# Fitting a helical minibinder to an SRPBCC protein

How do you hold on to a surface built largely from loops? This site, on an SRPBCC family protein from Ferrovibrio sp., mixes prolines, methionines and aromatic rings with exposed backbone. A binder has to cover the greasy parts while leaving the polar groups with partners. Our structures are all computed, and every verdict on binding is a prediction from those models, never a measurement.

Here is the target: MKSTDAGGDESAFVITRVVDAPRELVWRMYTQADHLKNWFGPKGFPMTHCSMDLRVGGMFHYCLQMPGGGSEMWGRWIFRAIEPPRRLVTVTSFSDAEGGVTRHPLAPGWPLHMLGETLFDDEADGKTRITVTTTALDASEAEIATFKGGFASMTQGWSGTFQQFSDYLATLK

And here is the starting minibinder, 63 residues long: QSPRERFRDLLRELREAVREAIEDEEDAEEEFREIARDFYGFFAAFAAIISEEEFEEFLRERR

The predicted pose of the binder on its target:
């Protein structure tokens, strides 16, 4: 039988990483603003705003600012499913400072919304396997093509963010 | 101003911020390139504006 879920779709971005922490800690690192602000984002971009309403329909709203107090990059997650400690589903977008949805500031062809699913599976030796799946949500064919053109960039971005995750995790041990 | 020009301006802003934080010029350039690669990747759609090859060329610019 052929799988038809979002994870099997050629237009879905998927990345998997094993991290050296039990699933319950990894879950907290993904769902508590005090943790997220220490790892979520590119190296050198402090999170200068973060707020979290962890409930279905709630919002995580954040600002990542260039070093030296420079340009601000705002984004948000709207939670669609919260199944601790196994599964988190979010609708993500860029945002303004008030939490409203905005398009990518430089790439108007980028999808307005993306649907993210993050799975946390137990791995050997007390580790956790994180699987992030992202698709363009309610997107035109042109926006889907642009999104697929960004897969290599997304791999690079998530690899950098997972490095921040691992570095932060080391400070907790 | 084109998306490519706006992206180049952001990279210059980033370089200047790193240069102000790191006194040694060679260390500052190395740190800038590392941060810039994370920036390029994290904000997803930059590959639709500027190819990885052209991005790496910007990293080697001095302006």
């Amino acid at each position: 039988m052929k799988s038809t879920d979002a994870g099997g779709d050629e237009s879905a971005f998927v990345i998997t990483r094993v991290v050296d922490a039990p699933r319950e800690l990894v879950w907290r690192m993904y769902t508590q603003a005090d943790h997220l602000k220490n790892w979520f984002g590119p190296k050198g971009f402090p999170m200068t705003h973060c707020s979290m309403d962890l409930r279905v329909g709630g919002m995580f709203h954040y600002c990542l600012q260039m070093p030296g107090g420079g340009s601000e990059m705002w984004g948000r997650w709207i939670f669609r499913a919260i199944e601790p400690p196994r599964r988190l589903v979010t609708v993500t977008s860029f945002s303004d400072a008030e939490g409203g949805v905005t398009r990518h500031p430089l790439a108007p062809g980028w999808p307005l919304h993306m649907l993210g699913e993050t799975l946390f599976d137990d791995e050997a030796d007390g580790k956790t396997r994180i699987t992030v799946t992202t698709t363009a949500l309610d997107a035109s064919e042109a926006e889907i093509a642009t999104f697929k053109g960004g897969f290599a960039s997304m791999t690079q971005g998530w690899s950098g963010t997972f490095q921040q995750f691992s570095d932060y995790l080391a400070t907790l041990k | 101003q084109s998306p490519r020009e706006r992206f180049r301006d952001l990279l210059r802003e980033l370089r200047e911020a790193v240069r102000e934080a790191i006194e040694d010029e060679e260390d500052a350039e190395e740190e800038f390139r590392e941060i810039a690669r994370d920036f390029y990747g994290f904000f997803a759609a930059f590959a639709a504006i500027i190819s990885e090859e052209e991005f790496e060329e910007f990293l080697r610019e001095r302006r």

The binder's helix 1 runs past the target's L106, M66 and P67. Helix 2 follows the target loop from F40 to F45, and helix 3 meets the target's H104, L106 and W110. Every substitution is in the binder, and we compare each variant with the working design, the best so far.

## Along the three helices

Computed for F7→L/F42→L: much weaker binding to the target. Binder F7 rests on the target's L106, which leucine only grazes. Binder F42 lies against the target's F40, G41, P42 and L64; leucine loses F40 and L64, though it picks up G157. Both sites probably miss the broad aromatic face, but we cannot divide the blame.

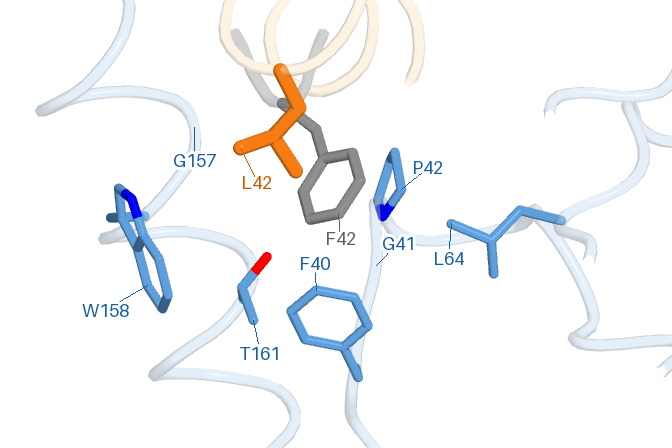
F42→L beside the target's F40, G41, P42 and L64, with the old side chain gray, the new one orange and target residues blue. The close-ups each come from a single predicted structure, whose polar contacts are dashed; the text follows the consensus of the predictions, so the two can differ.

If the binder undergoes E13→N/E31→M, its complex is predicted to form less readily. Binder E13 lies on the target's M66 and hydrogen-bonds to S71, including its backbone; the shorter asparagine finds no lasting partner. Methionine at 31 touches the target's K43 but cannot replace glutamate's salt bridge. Either polar loss could matter.

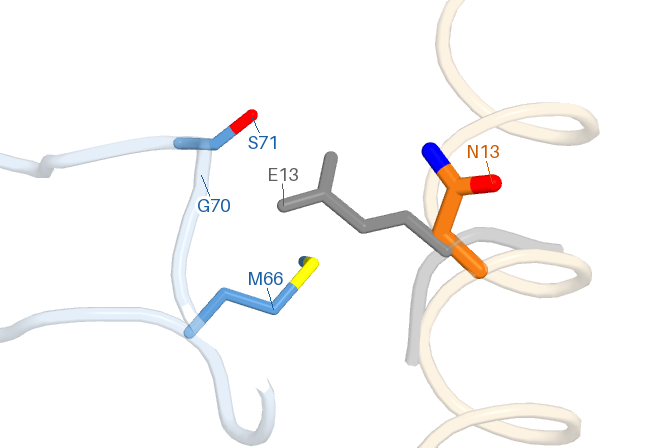
E13→N near the target's M66, G70 and S71.

If A17→E/A47→T is made, the binder is expected to bind far worse. Glutamate keeps alanine's contact with the target's P67 and adds G68. Threonine, replacing an alanine that hardly reaches the target, hydrogen-bonds to the backbone of G149. These gains don't explain the result, although burying charge against proline could be costly.

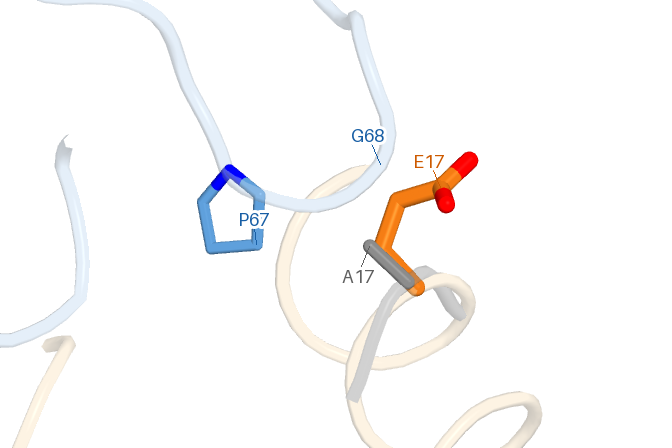
A17→E beside the target's P67 and G68.

Computed for A45→D/F46→V: weaker binding. Aspartate keeps alanine's contacts with the target's H104 and W110, adds A107 and hydrogen-bonds to the histidine. Valine, however, gives up phenylalanine's hold on the target's H104 and L106. The new bond may not repay the lost ring and the cost of stripping water from a carboxylate.

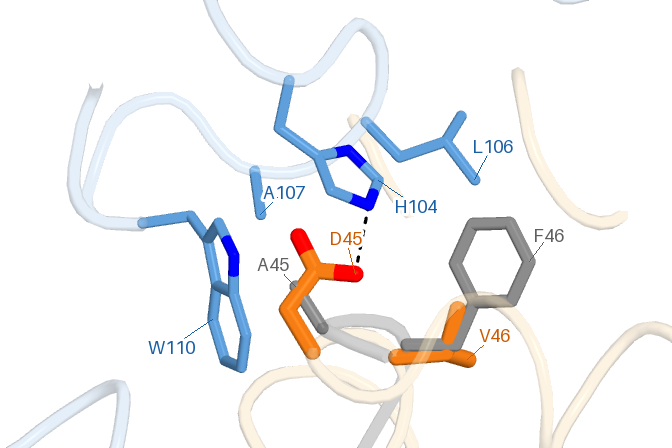
A45→D/F46→V among the target's H104, L106, A107 and W110.

## Around the end of helix 2

With I35→Y/F42→L, we predict that the complex forms far less readily. Tyrosine at 35 stays on the target's K43 but trades F45 for G44 and P67. Leucine at 42 again fails to reach the target's F40 and L64. That recurring loss casts suspicion on F42→L, though we haven't seen it alone.

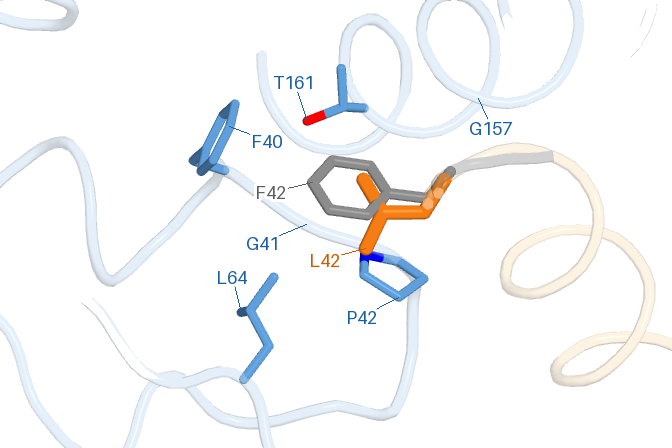
F42→L with the target's F40, G41, P42 and L64.

Make E13→R/F42→I, and the binder is expected to bind far worse. The model cannot place this variant reliably, so we have no new contacts to read. Reversing the charge beside the target's S71 and replacing the ring beside its F40 are both plausible causes.

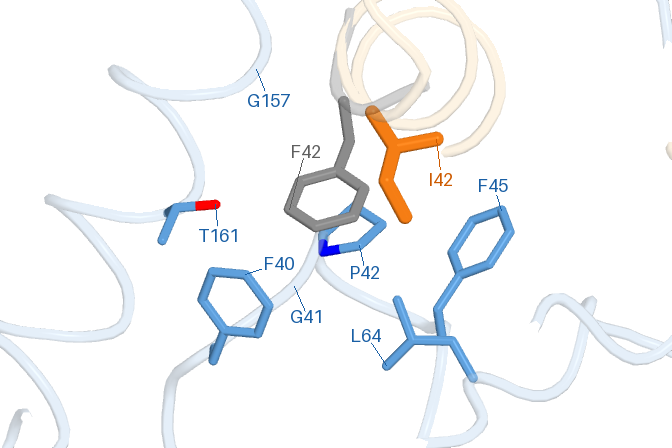
F42→I and the target's F40, P42, F45 and L64.

Computed for P3→R/F43→Y: tighter binding. Near the start of helix 1, proline only brushes the target's L106. Arginine lies along L106 and P108 and hydrogen-bonds to the backbone of P105, a bond that binder R6 gives up. In the binder's loop after helix 2, tyrosine keeps phenylalanine's contacts with the target's M73 and F94. Arginine's reach is the more visible change, but either substitution could contribute. Both go into the working design.

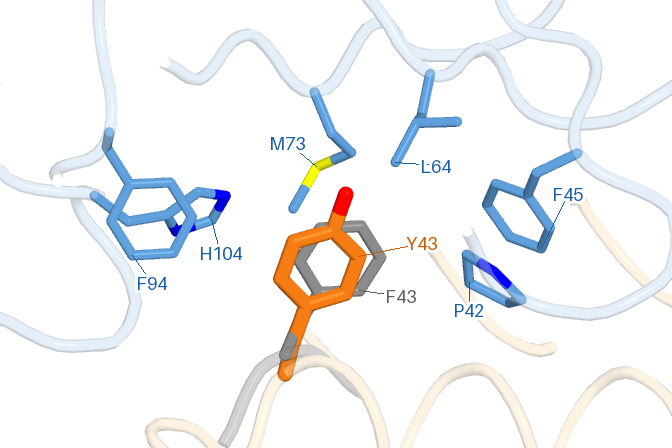
F43→Y near the target's M73, F94 and H104.

If the binder undergoes D38→N/F39→A/F42→Y, its complex is predicted to form much less readily. Asparagine loses aspartate's contact with the target's P42 and its hydrogen bond to the K43 backbone. Alanine at 39 still touches the target's F45 but falls short of M66. Tyrosine at 42 keeps the same partners as phenylalanine, so a ring there is no guarantee. Its hydroxyl may fit poorly, or the other losses may suffice.

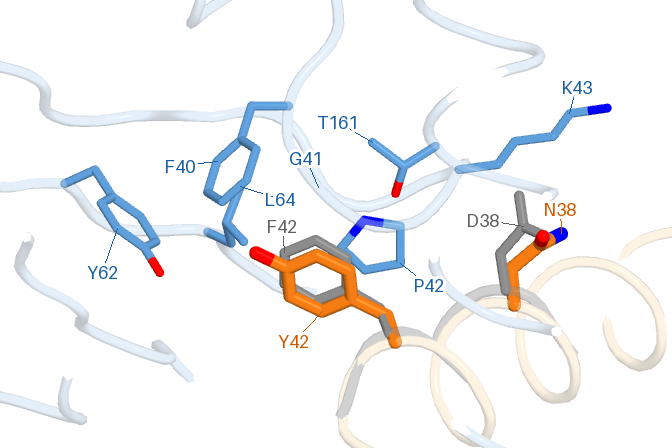
F42→Y and D38→N beside the target's F40, P42, K43 and L64.

## Helix 3 and the neighboring loops

If L10→I/F46→W/A47→Q is made, modeled binding is far worse. Isoleucine stays on the target's M66, as leucine does. Tryptophan keeps the target's H104 and L106 but loses M73, while glutamine gains a hydrogen bond to S153. Elsewhere, binder F7 leaves the target's L106, and binder E13 loses its bonds to S71. The altered shapes may be nudging helix 1 out of position.

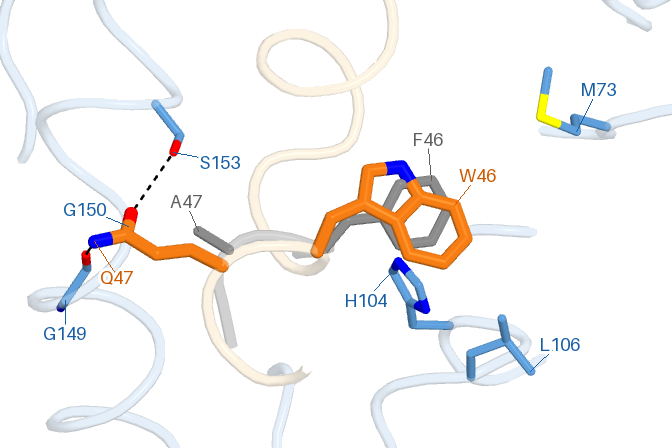
F46→W/A47→Q near the target's M73, H104, L106 and S153.

Computed for R3→M/D38→I: much weaker binding. Methionine keeps the target's L106 but loses P108 and arginine's bond to the P105 backbone. Isoleucine touches the target's P42 but loses K43, backbone bond included. Neither side chain can hydrogen-bond as its predecessor does, which probably leaves target backbone less well satisfied.

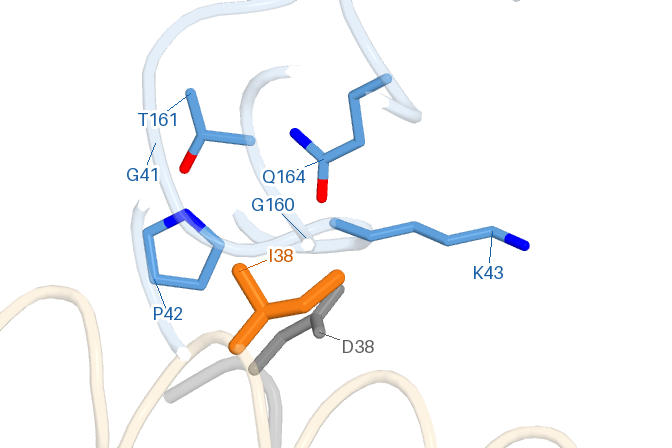
D38→I beside the target's G41, P42 and K43.

With R3→P/A44→S, the complex is expected to form less readily. Proline returns us to a glancing touch on the target's L106, without P105 or P108. Serine keeps alanine's neighbors, the target's W110, S153 and M154, but brings a hydroxyl into largely nonpolar company. The result fits a useful role for arginine without isolating it.

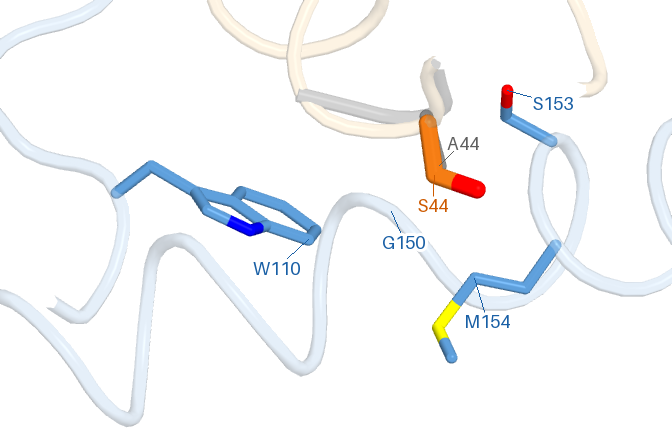
A44→S against the target's W110, S153 and M154.

Make Y43→F/A48→S, and predicted binding is worse. Phenylalanine sits on the target's M73 and F94 just as tyrosine does, and position 48 hardly meets the target with either side chain. These local contacts explain little. Farther away, binder F46 leaves the target's M73, so a subtle shift in seating is possible.

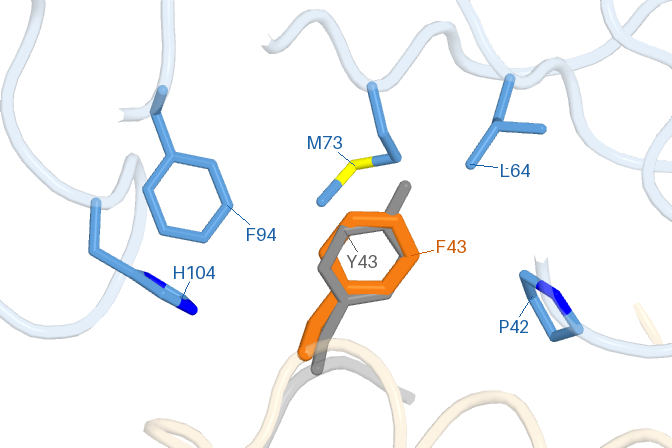
Y43→F near the target's M73, F94 and H104.

Computed for E31→D/F39→I/A45→I: much weaker binding. No trustworthy arrangement of the complex emerges, so we can only reason from the old contacts. The variant shortens the acid paired with the target's K43, removes the ring on its F45 and M66, and adds bulk against its W110. Any of these might disturb the fit.

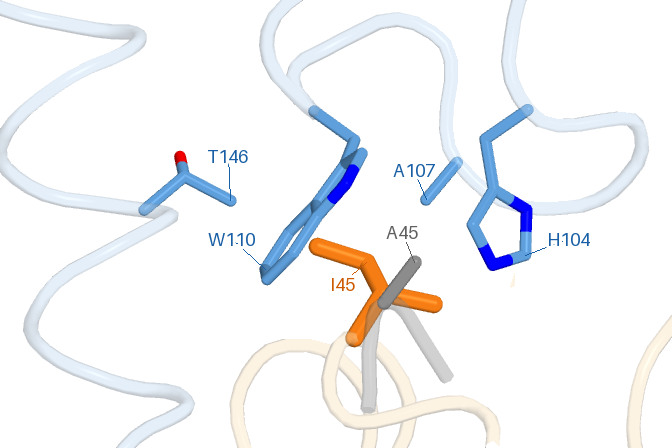
A45→I and the target's H104, A107 and W110.

## The face and flank of helix 2

If the binder undergoes I35→A/F42→V, we expect its complex to form far less readily. Alanine loses isoleucine's contact with the target's K43 and scarcely reaches F45. Valine retains only the target's P42 from phenylalanine's neighbors. Shrinking both side chains probably leaves this loop poorly covered.

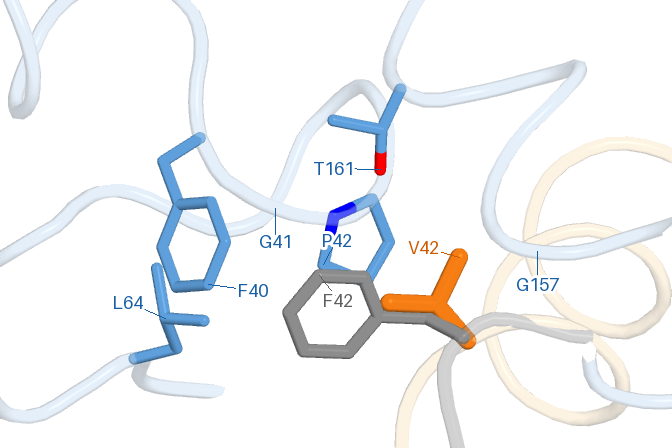
F42→V with the target's F40, G41, P42 and L64.

If I35→M/D38→S/I49→V is made, the binder is predicted to bind better. Methionine keeps the target's K43 and exchanges F45 for G44 and P67. Tyrosine reached those same partners in a variant that fared badly, so that exchange alone proves little. Serine preserves aspartate's contacts with the target's P42 and K43, including the backbone bond that asparagine and isoleucine lost. On helix 3, valine keeps the target's L106 and adds A107.

Binder F39 and Y43 also now touch the target's P42. Perhaps a small, neutral residue at 38 lets the surfaces settle together, but the credit belongs to the set. All three substitutions join the working design.

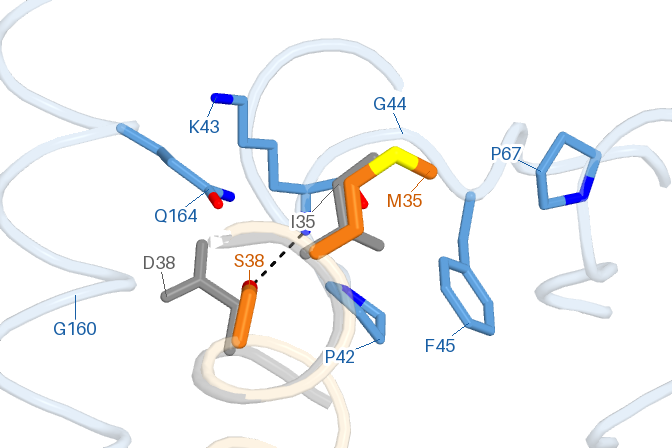
D38→S and I35→M along the target's P42, K43, G44 and P67.

Computed for G41→D/E52→R: essentially unaltered binding. Binder G41 only skims the target's S153 and G157, whereas aspartate rests against Q156. On helix 4, arginine remains as distant an acquaintance of the target's Q156 as glutamate. These positions seem peripheral, and we keep the working design as it is.

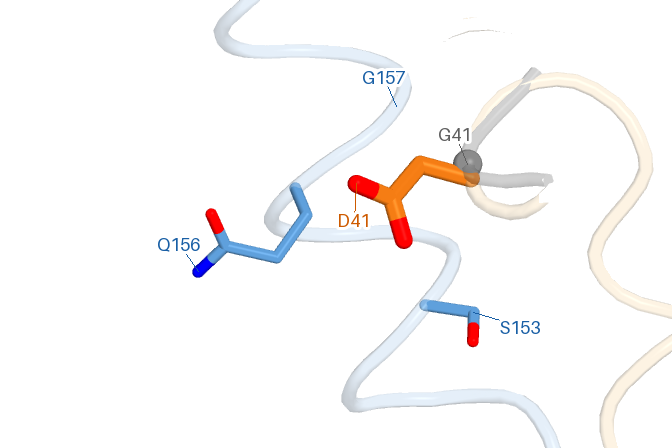
G41→D beside the target's S153, Q156 and G157.

## The assembled interface

The best design overall carries P3→R/I35→M/D38→S/F43→Y/I49→V. Its interface is modeled with confidence, and it is predicted to bind far better than the starting design.

Here is its sequence: QSRRERFRDLLRELREAVREAIEDEEDAEEEFREMARSFYGFYAAFAAVISEEEFEEFLRERR

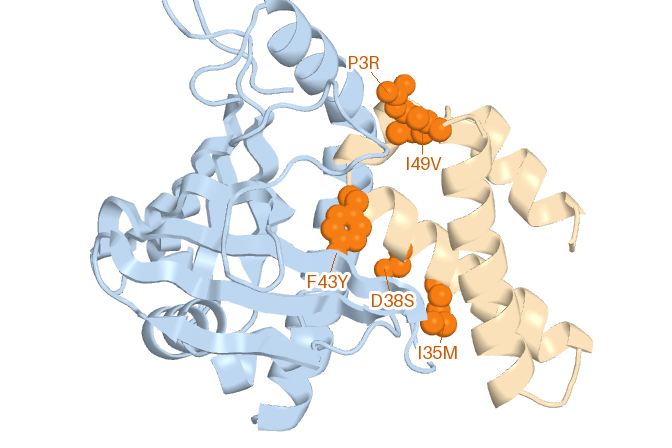
The final complex, with the target pale blue, the binder pale orange and side chains that differ from the start shown as orange spheres.

So what does this target want? Our substitutions always come in groups, so the preference at any one position is an inference. The predictions favor an aromatic center: binder F42 against the target's F40 to P42 and L64, F39 over its F45 and M66, Y43 on its M73 and F94, and F46 on its M73 and H104. Around that center, they favor nonpolar cover from binder F7, L10, L14, M35 and V49, with small alanines at 17, 44 and 45.

For polar groups, they favor binder E13 at the target's S71, acids at binder 31 and 34 paired with the target's K43, and a residue at 38 that preserves the bond to that lysine's backbone, as serine does. Binder R3 supplies reach across the target's L106 and P108, although its bond to P105 is absent from the final model.

The predictions argue against replacing binder F42, shrinking the other rings, or putting charge or bulk in place of those alanines. An added hydrogen bond does not by itself earn a better prediction; the favored designs keep the nonpolar core covered and its polar anchors paired.